The target was a DpnD/PcfM family protein from Streptococcus, or possibly one domain of it: MLNKNQFSELGLELGVATENLRLQVATVDLLHSFNKPENSDLVRIHLHNITDALHTNLQDVINRIDNVASKLFSEMEQLEKEEALQVAHDMYMSEEIILDANDFQEYSYGLLK

Its site was a largely hydrophobic helical surface with scattered polar and charged side chains. The starting binder had 66 residues and two helices: MDDEIRRKLRRAIEIAEELREIIRELRDRGVFDPETAEMILEQIASILSLLRYLLKEVEEEERRRR

The predicted pose of the binder on its target:
Amino acid sequence: MLNKNQFSELGLELGVATENLRLQVATVDLLHSFNKPENSDLVRIHLHNITDALHTNLQDVINRIDNVASKLFSEMEQLEKEEALQVAHDMYMSEEIILDANDFQEYSYGLLK
Amino acid sequence: MDDEIRRKLRRAIEIAEELREIIRELRDRGVFDPETAEMILEQIASILSLLRYLLKEVEEEERRRR
């Protein structure tokens, strides 16, 4: 279950990825502005390092977003598990499926698997 | 889901789309060779695909909880 602090951590991680993306935009925007004949040697000298930084930083952004996705999906799976247990509990408490305790326990186990 | 997460996802999508357009422009002007531009554009496409998928899931989850 995600609480307020866990949502804040996901938000912070997305914020870090967003700021990285903003840095990449600023970098390539500057490169675009420098792409003039009088600057061609300067662009050529730095292009390799800029390309390496773009590749590395975009991979870092991918990894951060993957981490957010993994945490979100893990929590969604836990919530689905908890909902299944609640449904089984509610069914056990109703007369529609009231059986002995052994049947309820086995039924709940099956829902979780 | 928090409004903050949804806003951050949308903002990241906007920025990634802007980056994509600048990279395309630099490719078209010959600053990046086609292979380099393609690799960078594939990374951006992966970022956009993930962000859009997450935004869709967050928006659907919020509707289900209403």

Every structure and binding outcome here was predicted by computation, and none was measured. Each step mutated the best design so far, called the reference, and was compared with it.

In step 1, Ile15→Arg was predicted to impair binding and was dropped. In the binder's first helix, Ile15 lay against target Leu21 and Arg22. Arginine kept both contacts, but probably paid for placing a positive charge beside another.

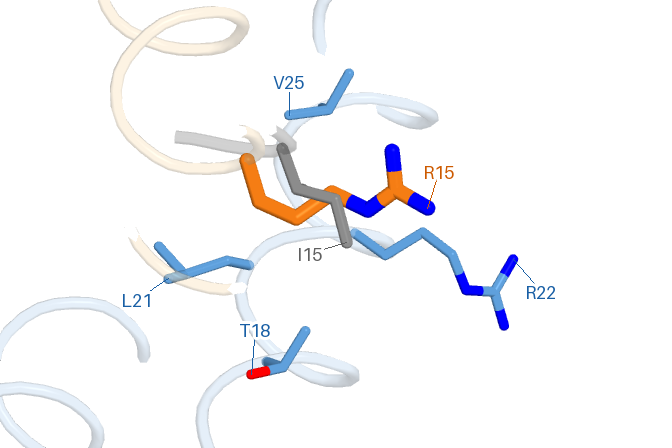
Ile15→Arg beside target Leu21 and Arg22, with the old side chain gray, the new one orange and target residues blue. Each close-up shows one of several predicted models, with close polar atoms joined by dashes; the discussion ignores those that don't recur across predictions.

Step 2 made Arg11→Asp + Ala12→Phe + Leu19→Ser, and predicted affinity fell steeply. In the reference's first helix, Arg11 sat near target Arg22, Ala12 grazed target Thr18 and Leu21, and Leu19 covered target Gln24, Val25 and Val28. The discarded variant could not be placed reliably, so crowding by phenylalanine and lost packing with serine were only possible causes.

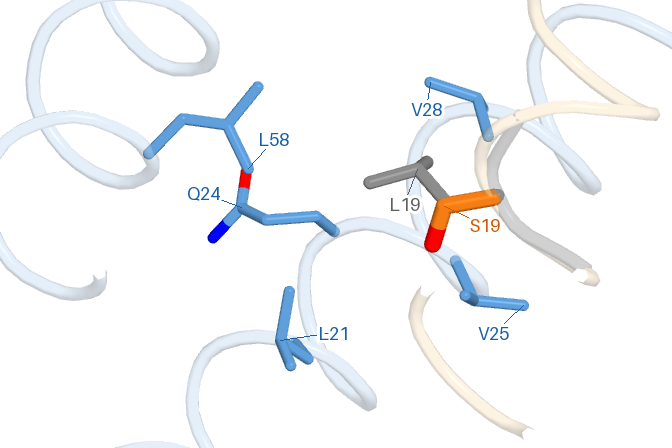
Leu19→Ser, overlaid on the reference's pose, near target Gln24, Val25 and Val28.

With Leu19→Glu + Ile22→Val + Leu51→Pro + Tyr53→Leu, step 3 gave a design far less likely to bind, by the model, and the reference stood. Binder Leu19 and Ile22 had shared target Val28, while second-helix Leu51 and Tyr53 had met target Ile65 and Phe73, respectively. No dependable complex emerged. A buried charge or a helix-breaking proline could have been responsible.

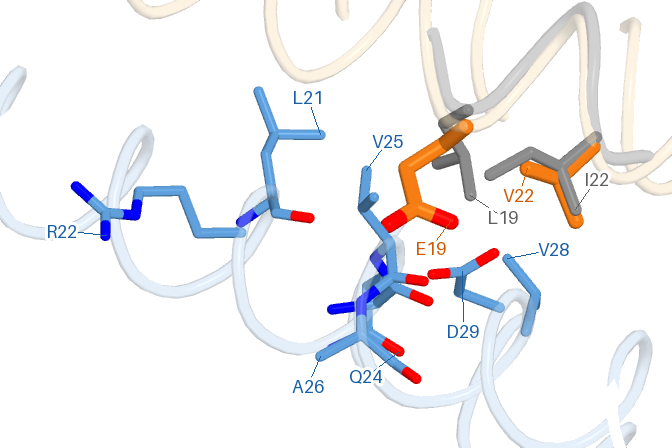
Leu19→Glu + Ile22→Val, overlaid on the reference's pose, near target Val25 and Val28.

Step 4, Ile5→Thr + Ile47→Leu + Tyr53→Glu + Lys56→Glu, was predicted to impair binding severely and was rejected. Binder Ile5 had touched target Phe7, Leu10 and Leu14, and binder Ile47 target Leu58, Val61 and Ile62, whereas binder Lys56 had no steady partner. The variant's placement was uncertain, but making binder positions 5 and 53 more polar plausibly weakened hydrophobic packing.

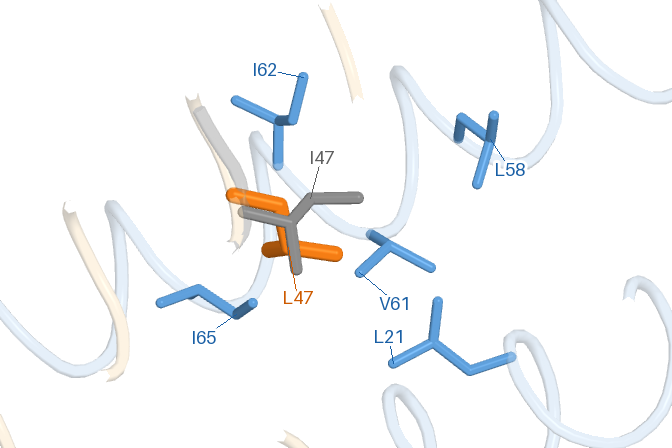
Ile47→Leu, overlaid on the reference's pose, near target Leu58, Val61 and Ile62.

Val31→Leu, in step 5, left predicted affinity about level. This residue in the binder's connecting loop still touched target Leu31 but exchanged target Asn35 for Leu47. Either aliphatic side chain seemed to fit, and valine stayed.

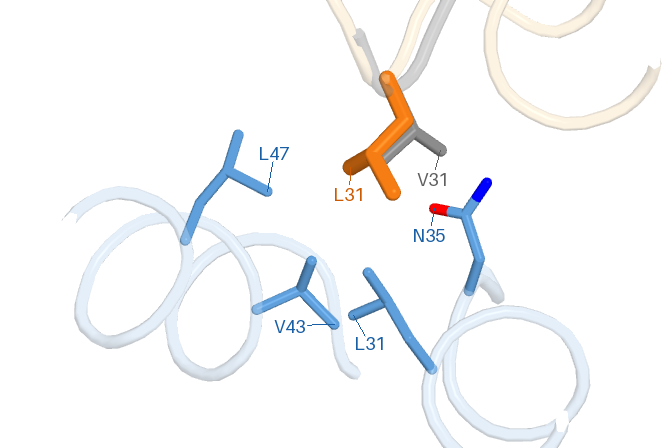
Val31→Leu among target Leu31, Asn35 and Leu47.

Step 6 introduced Asp2→Phe, and predicted affinity rose. At the start of the first helix, aspartate had only brushed target Phe7, whereas phenylalanine packed against it, presumably because a ring suited that aromatic neighbor better than a carboxylate did. Binder Leu54 also reached target Phe73, and binder Glu61 target Met76. This design became the reference.

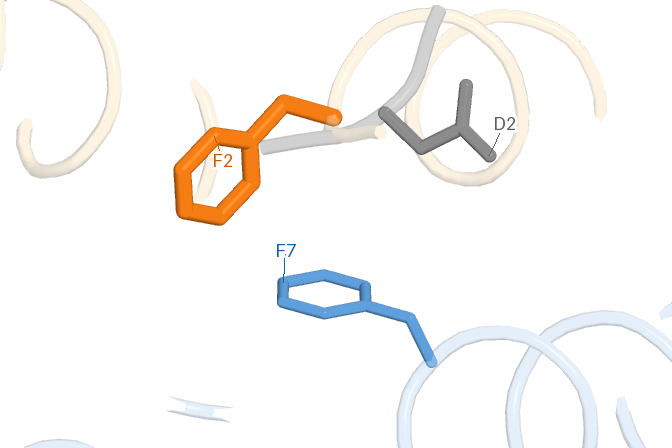
Asp2→Phe beside target Phe7.

In step 7, Ile15→Arg + Leu19→Ile + Gln43→Ile lowered predicted affinity sharply and was set aside. The arginine had already fared poorly alone. The other mutations reshaped the side chain over target Val25 and Val28 and removed the group that hydrogen-bonded to target His55. With three changes and no trustworthy pose, the loss could not be apportioned.

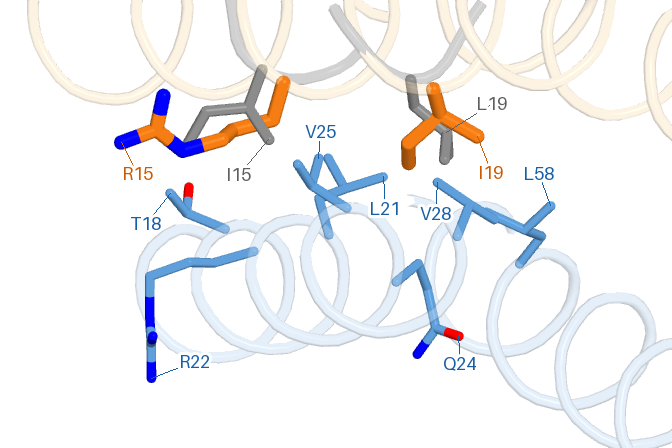
Ile15→Arg + Leu19→Ile near target Leu21, Arg22, Val25 and Val28.

Met1→Ser, in step 8, made binding far less likely, by the model, and the reference was retained. The binder's terminal methionine had rested on target Phe7, which serine scarcely reached, and binder Leu54 lost target Phe73. These modest changes did not explain so large a drop.

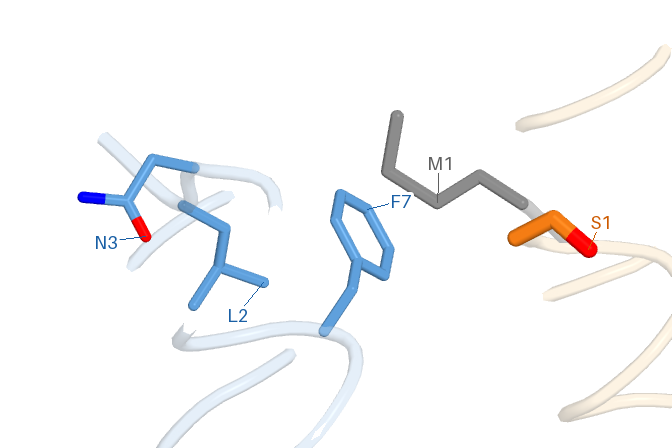
Met1→Ser near target Leu2, Asn3 and Phe7.

Step 9, Ile47→Val, made little difference to predicted binding. In the second helix, the shorter side chain kept target Val61 and Ile62 but gave up Leu21 and Leu58. Binder Ile44 picked up target Leu58 and binder Leu50 target Ile62, perhaps compensating. Isoleucine stayed.

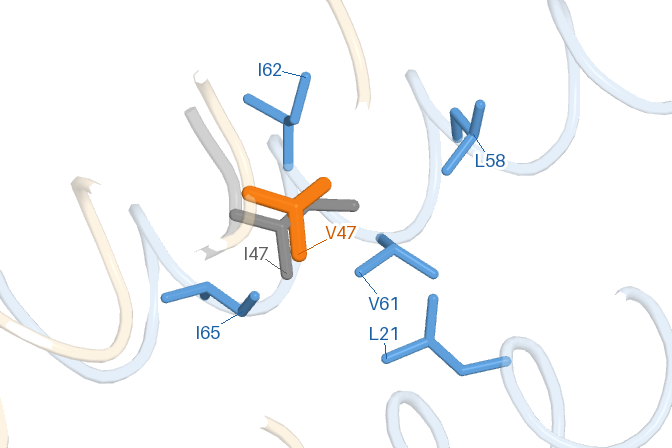
Ile47→Val among target Leu21, Leu58, Val61 and Ile62.

In step 10, Met1→Ser + Ala12→Val + Ile15→Val was predicted to improve binding, and all three mutations entered the reference. Binder Val12 gained packing with target Leu14, and binder Val15 preserved the contacts with target Leu21 and Arg22. Binder Phe2 reached target Leu79 and binder Ile44 target Leu58, although binder Lys8 lost its hydrogen bond to the backbone of target Gly11. Serine still hardly touched target Phe7 and had been costly alone, so the valines probably fitted the first helix better to the target, but neither was tested separately.

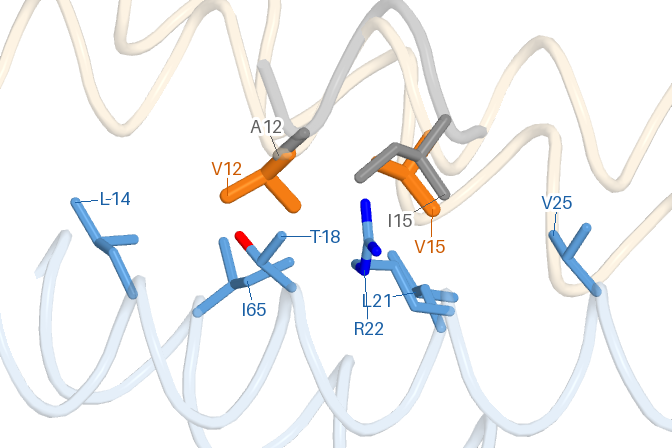
Ala12→Val + Ile15→Val facing target Leu14, Thr18, Leu21 and Arg22.

After Met39→Ser in step 11, predicted affinity held roughly steady, and the mutation was not kept. Methionine had grazed target Thr51 and serine grazed target His55, suggesting that this second-helix position was peripheral. A distant salt bridge from binder Arg64 to target Glu83 appeared without evident benefit.

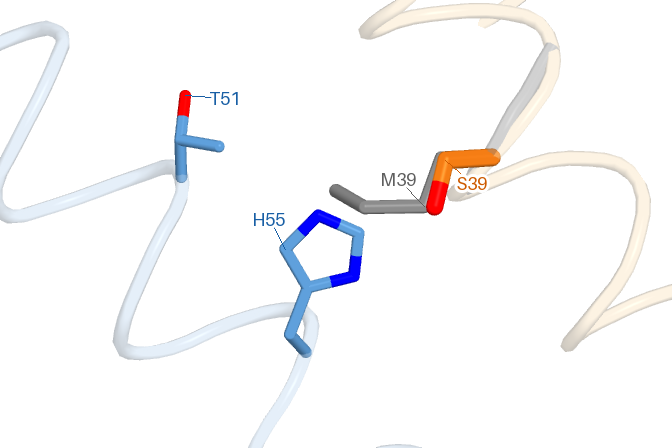
Met39→Ser near target Thr51 and His55.

Step 12 combined Arg29→Ser + Leu50→Lys + Leu51→Ala + Glu62→Ile, giving a design more likely to bind, by the model, which became the reference. Binder Leu50 had lain against target Ile65 and Asp66. Lysine instead packed along target Ile62 and Asp66 and formed a salt bridge with the latter, its hydrocarbon stem and charged tip apparently suiting this mixed surface. Binder position 29 switched its hydrogen bond from target His32 to Asn35, binder Ala51 only skimmed target Ile65, and binder position 62 still lacked a steady contact. The salt bridge was a plausible cause of the gain, though no variant isolated it.

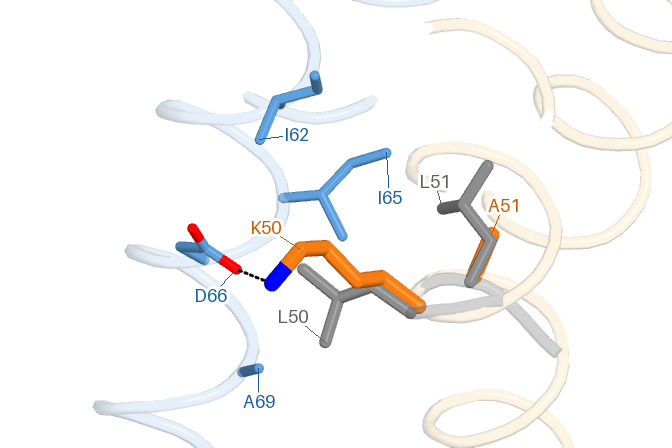
Leu50→Lys + Leu51→Ala near target Ile62, Ile65 and Asp66.

Gln43→Leu, in step 13, was predicted to leave binding much as it was. Leucine kept the second helix's packing against target His55, Leu58 and Ile62 while losing the hydrogen bonds to His55. Those bonds thus seemed replaceable by hydrophobic contact, although glutamine was retained.

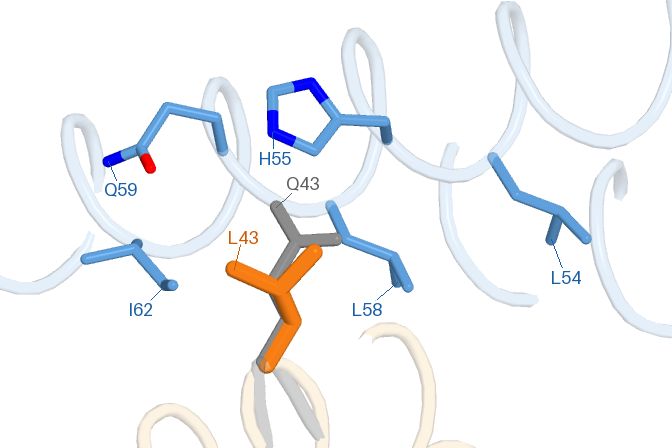
Gln43→Leu beside target His55, Leu58 and Ile62.

Step 14 made Glu4→Leu + Arg11→Glu + Ile47→Val, and predicted affinity hardly moved. Binder Leu4 settled against target Gly11, and glutamate removed the like-charge pairing with target Arg22 but loosened contact with target Thr18. Valine lost target Leu58 and Ile65. Gains and losses may have canceled, and the reference stood.

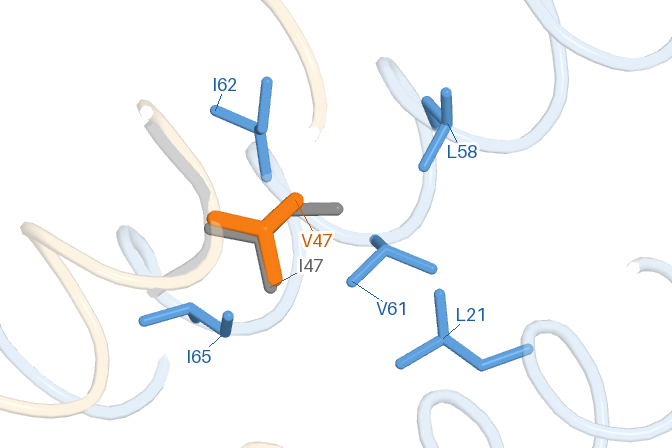
Ile47→Val among target Leu58, Val61, Ile62 and Ile65.

With Phe2→His in step 15, the design was about as likely to bind, by the model. Histidine kept target Phe7 but lost Met76 and Leu79, suggesting that a ring against Phe7 mattered more than those extra contacts. Phenylalanine remained.

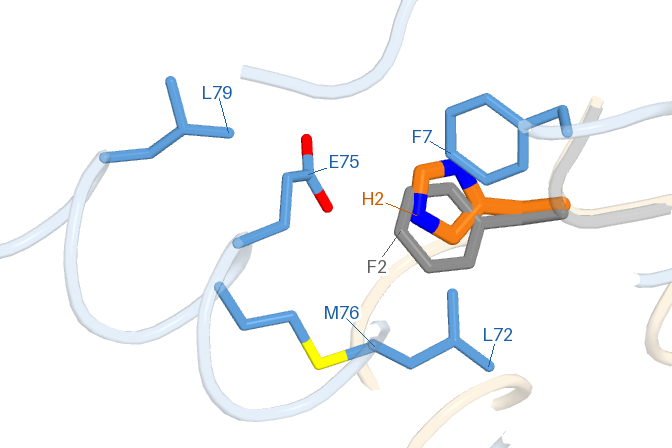
Phe2→His near target Phe7, Met76 and Leu79.

In step 16, Arg11→Ile brought no clear change in predicted affinity and was not adopted. Isoleucine still lay on target Thr18 and removed the positive charge near target Arg22, while binder Phe2 lost target Leu79. As in step 14, relieving the apparent repulsion seemed to offer little.

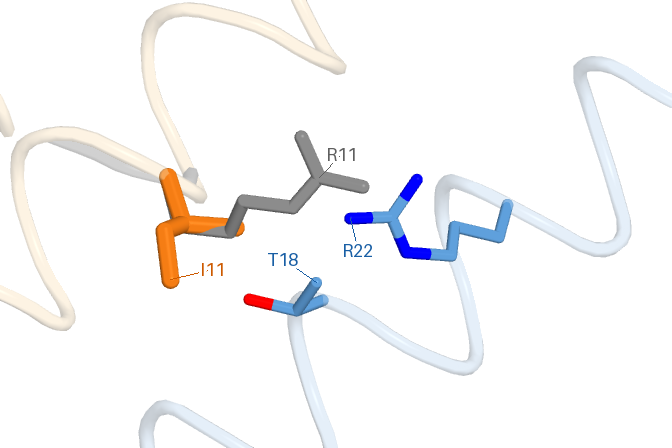
Arg11→Ile beside target Thr18 and Arg22.

The best design came from step 12, carried the mutations of steps 6 and 10 as well, and was predicted to bind far better than the start. Its sequence was: SFDEIRRKLRRVIEVAEELREIIRELRDSGVFDPETAEMILEQIASILSKARYLLKEVEEEIRRRR

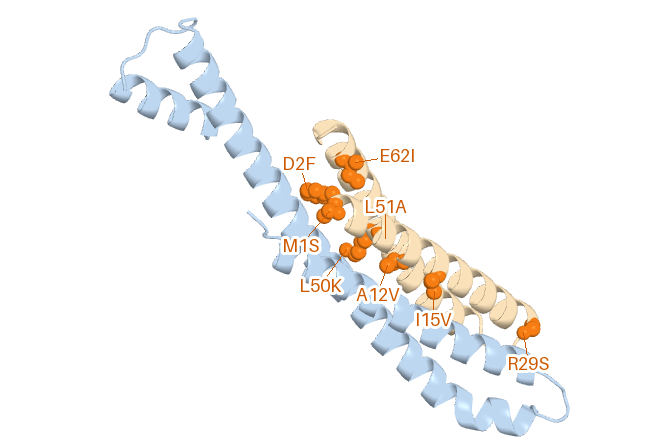
The final complex, with the target pale blue, the binder pale orange and side chains that differ from the start as orange spheres.

Overall, the predictions favored hydrophobic side chains along both binder helices. On the first, these were a ring at position 2 for target Phe7, Ile5 and Leu9 for target Leu14, compact valines at 12 and 15, and Leu19, Ile22 and Ile23 around target Val28. On the second, they were isoleucine or valine at 47 for target Val61 and Ile62, and Tyr53 and Leu54 for target Phe73. Binder position 43 accepted glutamine or leucine against target His55. Binder Lys50 opposite target Asp66 and binder Ser29 opposite target Asn35 supplied polar contacts, favored as part of one combination.

The predictions disfavored arginine at binder position 15 and serine at position 1 without the accompanying valines. They also ran strongly against combinations that replaced binder Leu19, made Ile5 and Tyr53 more polar, or put proline in the second helix, although none of those changes was tested alone.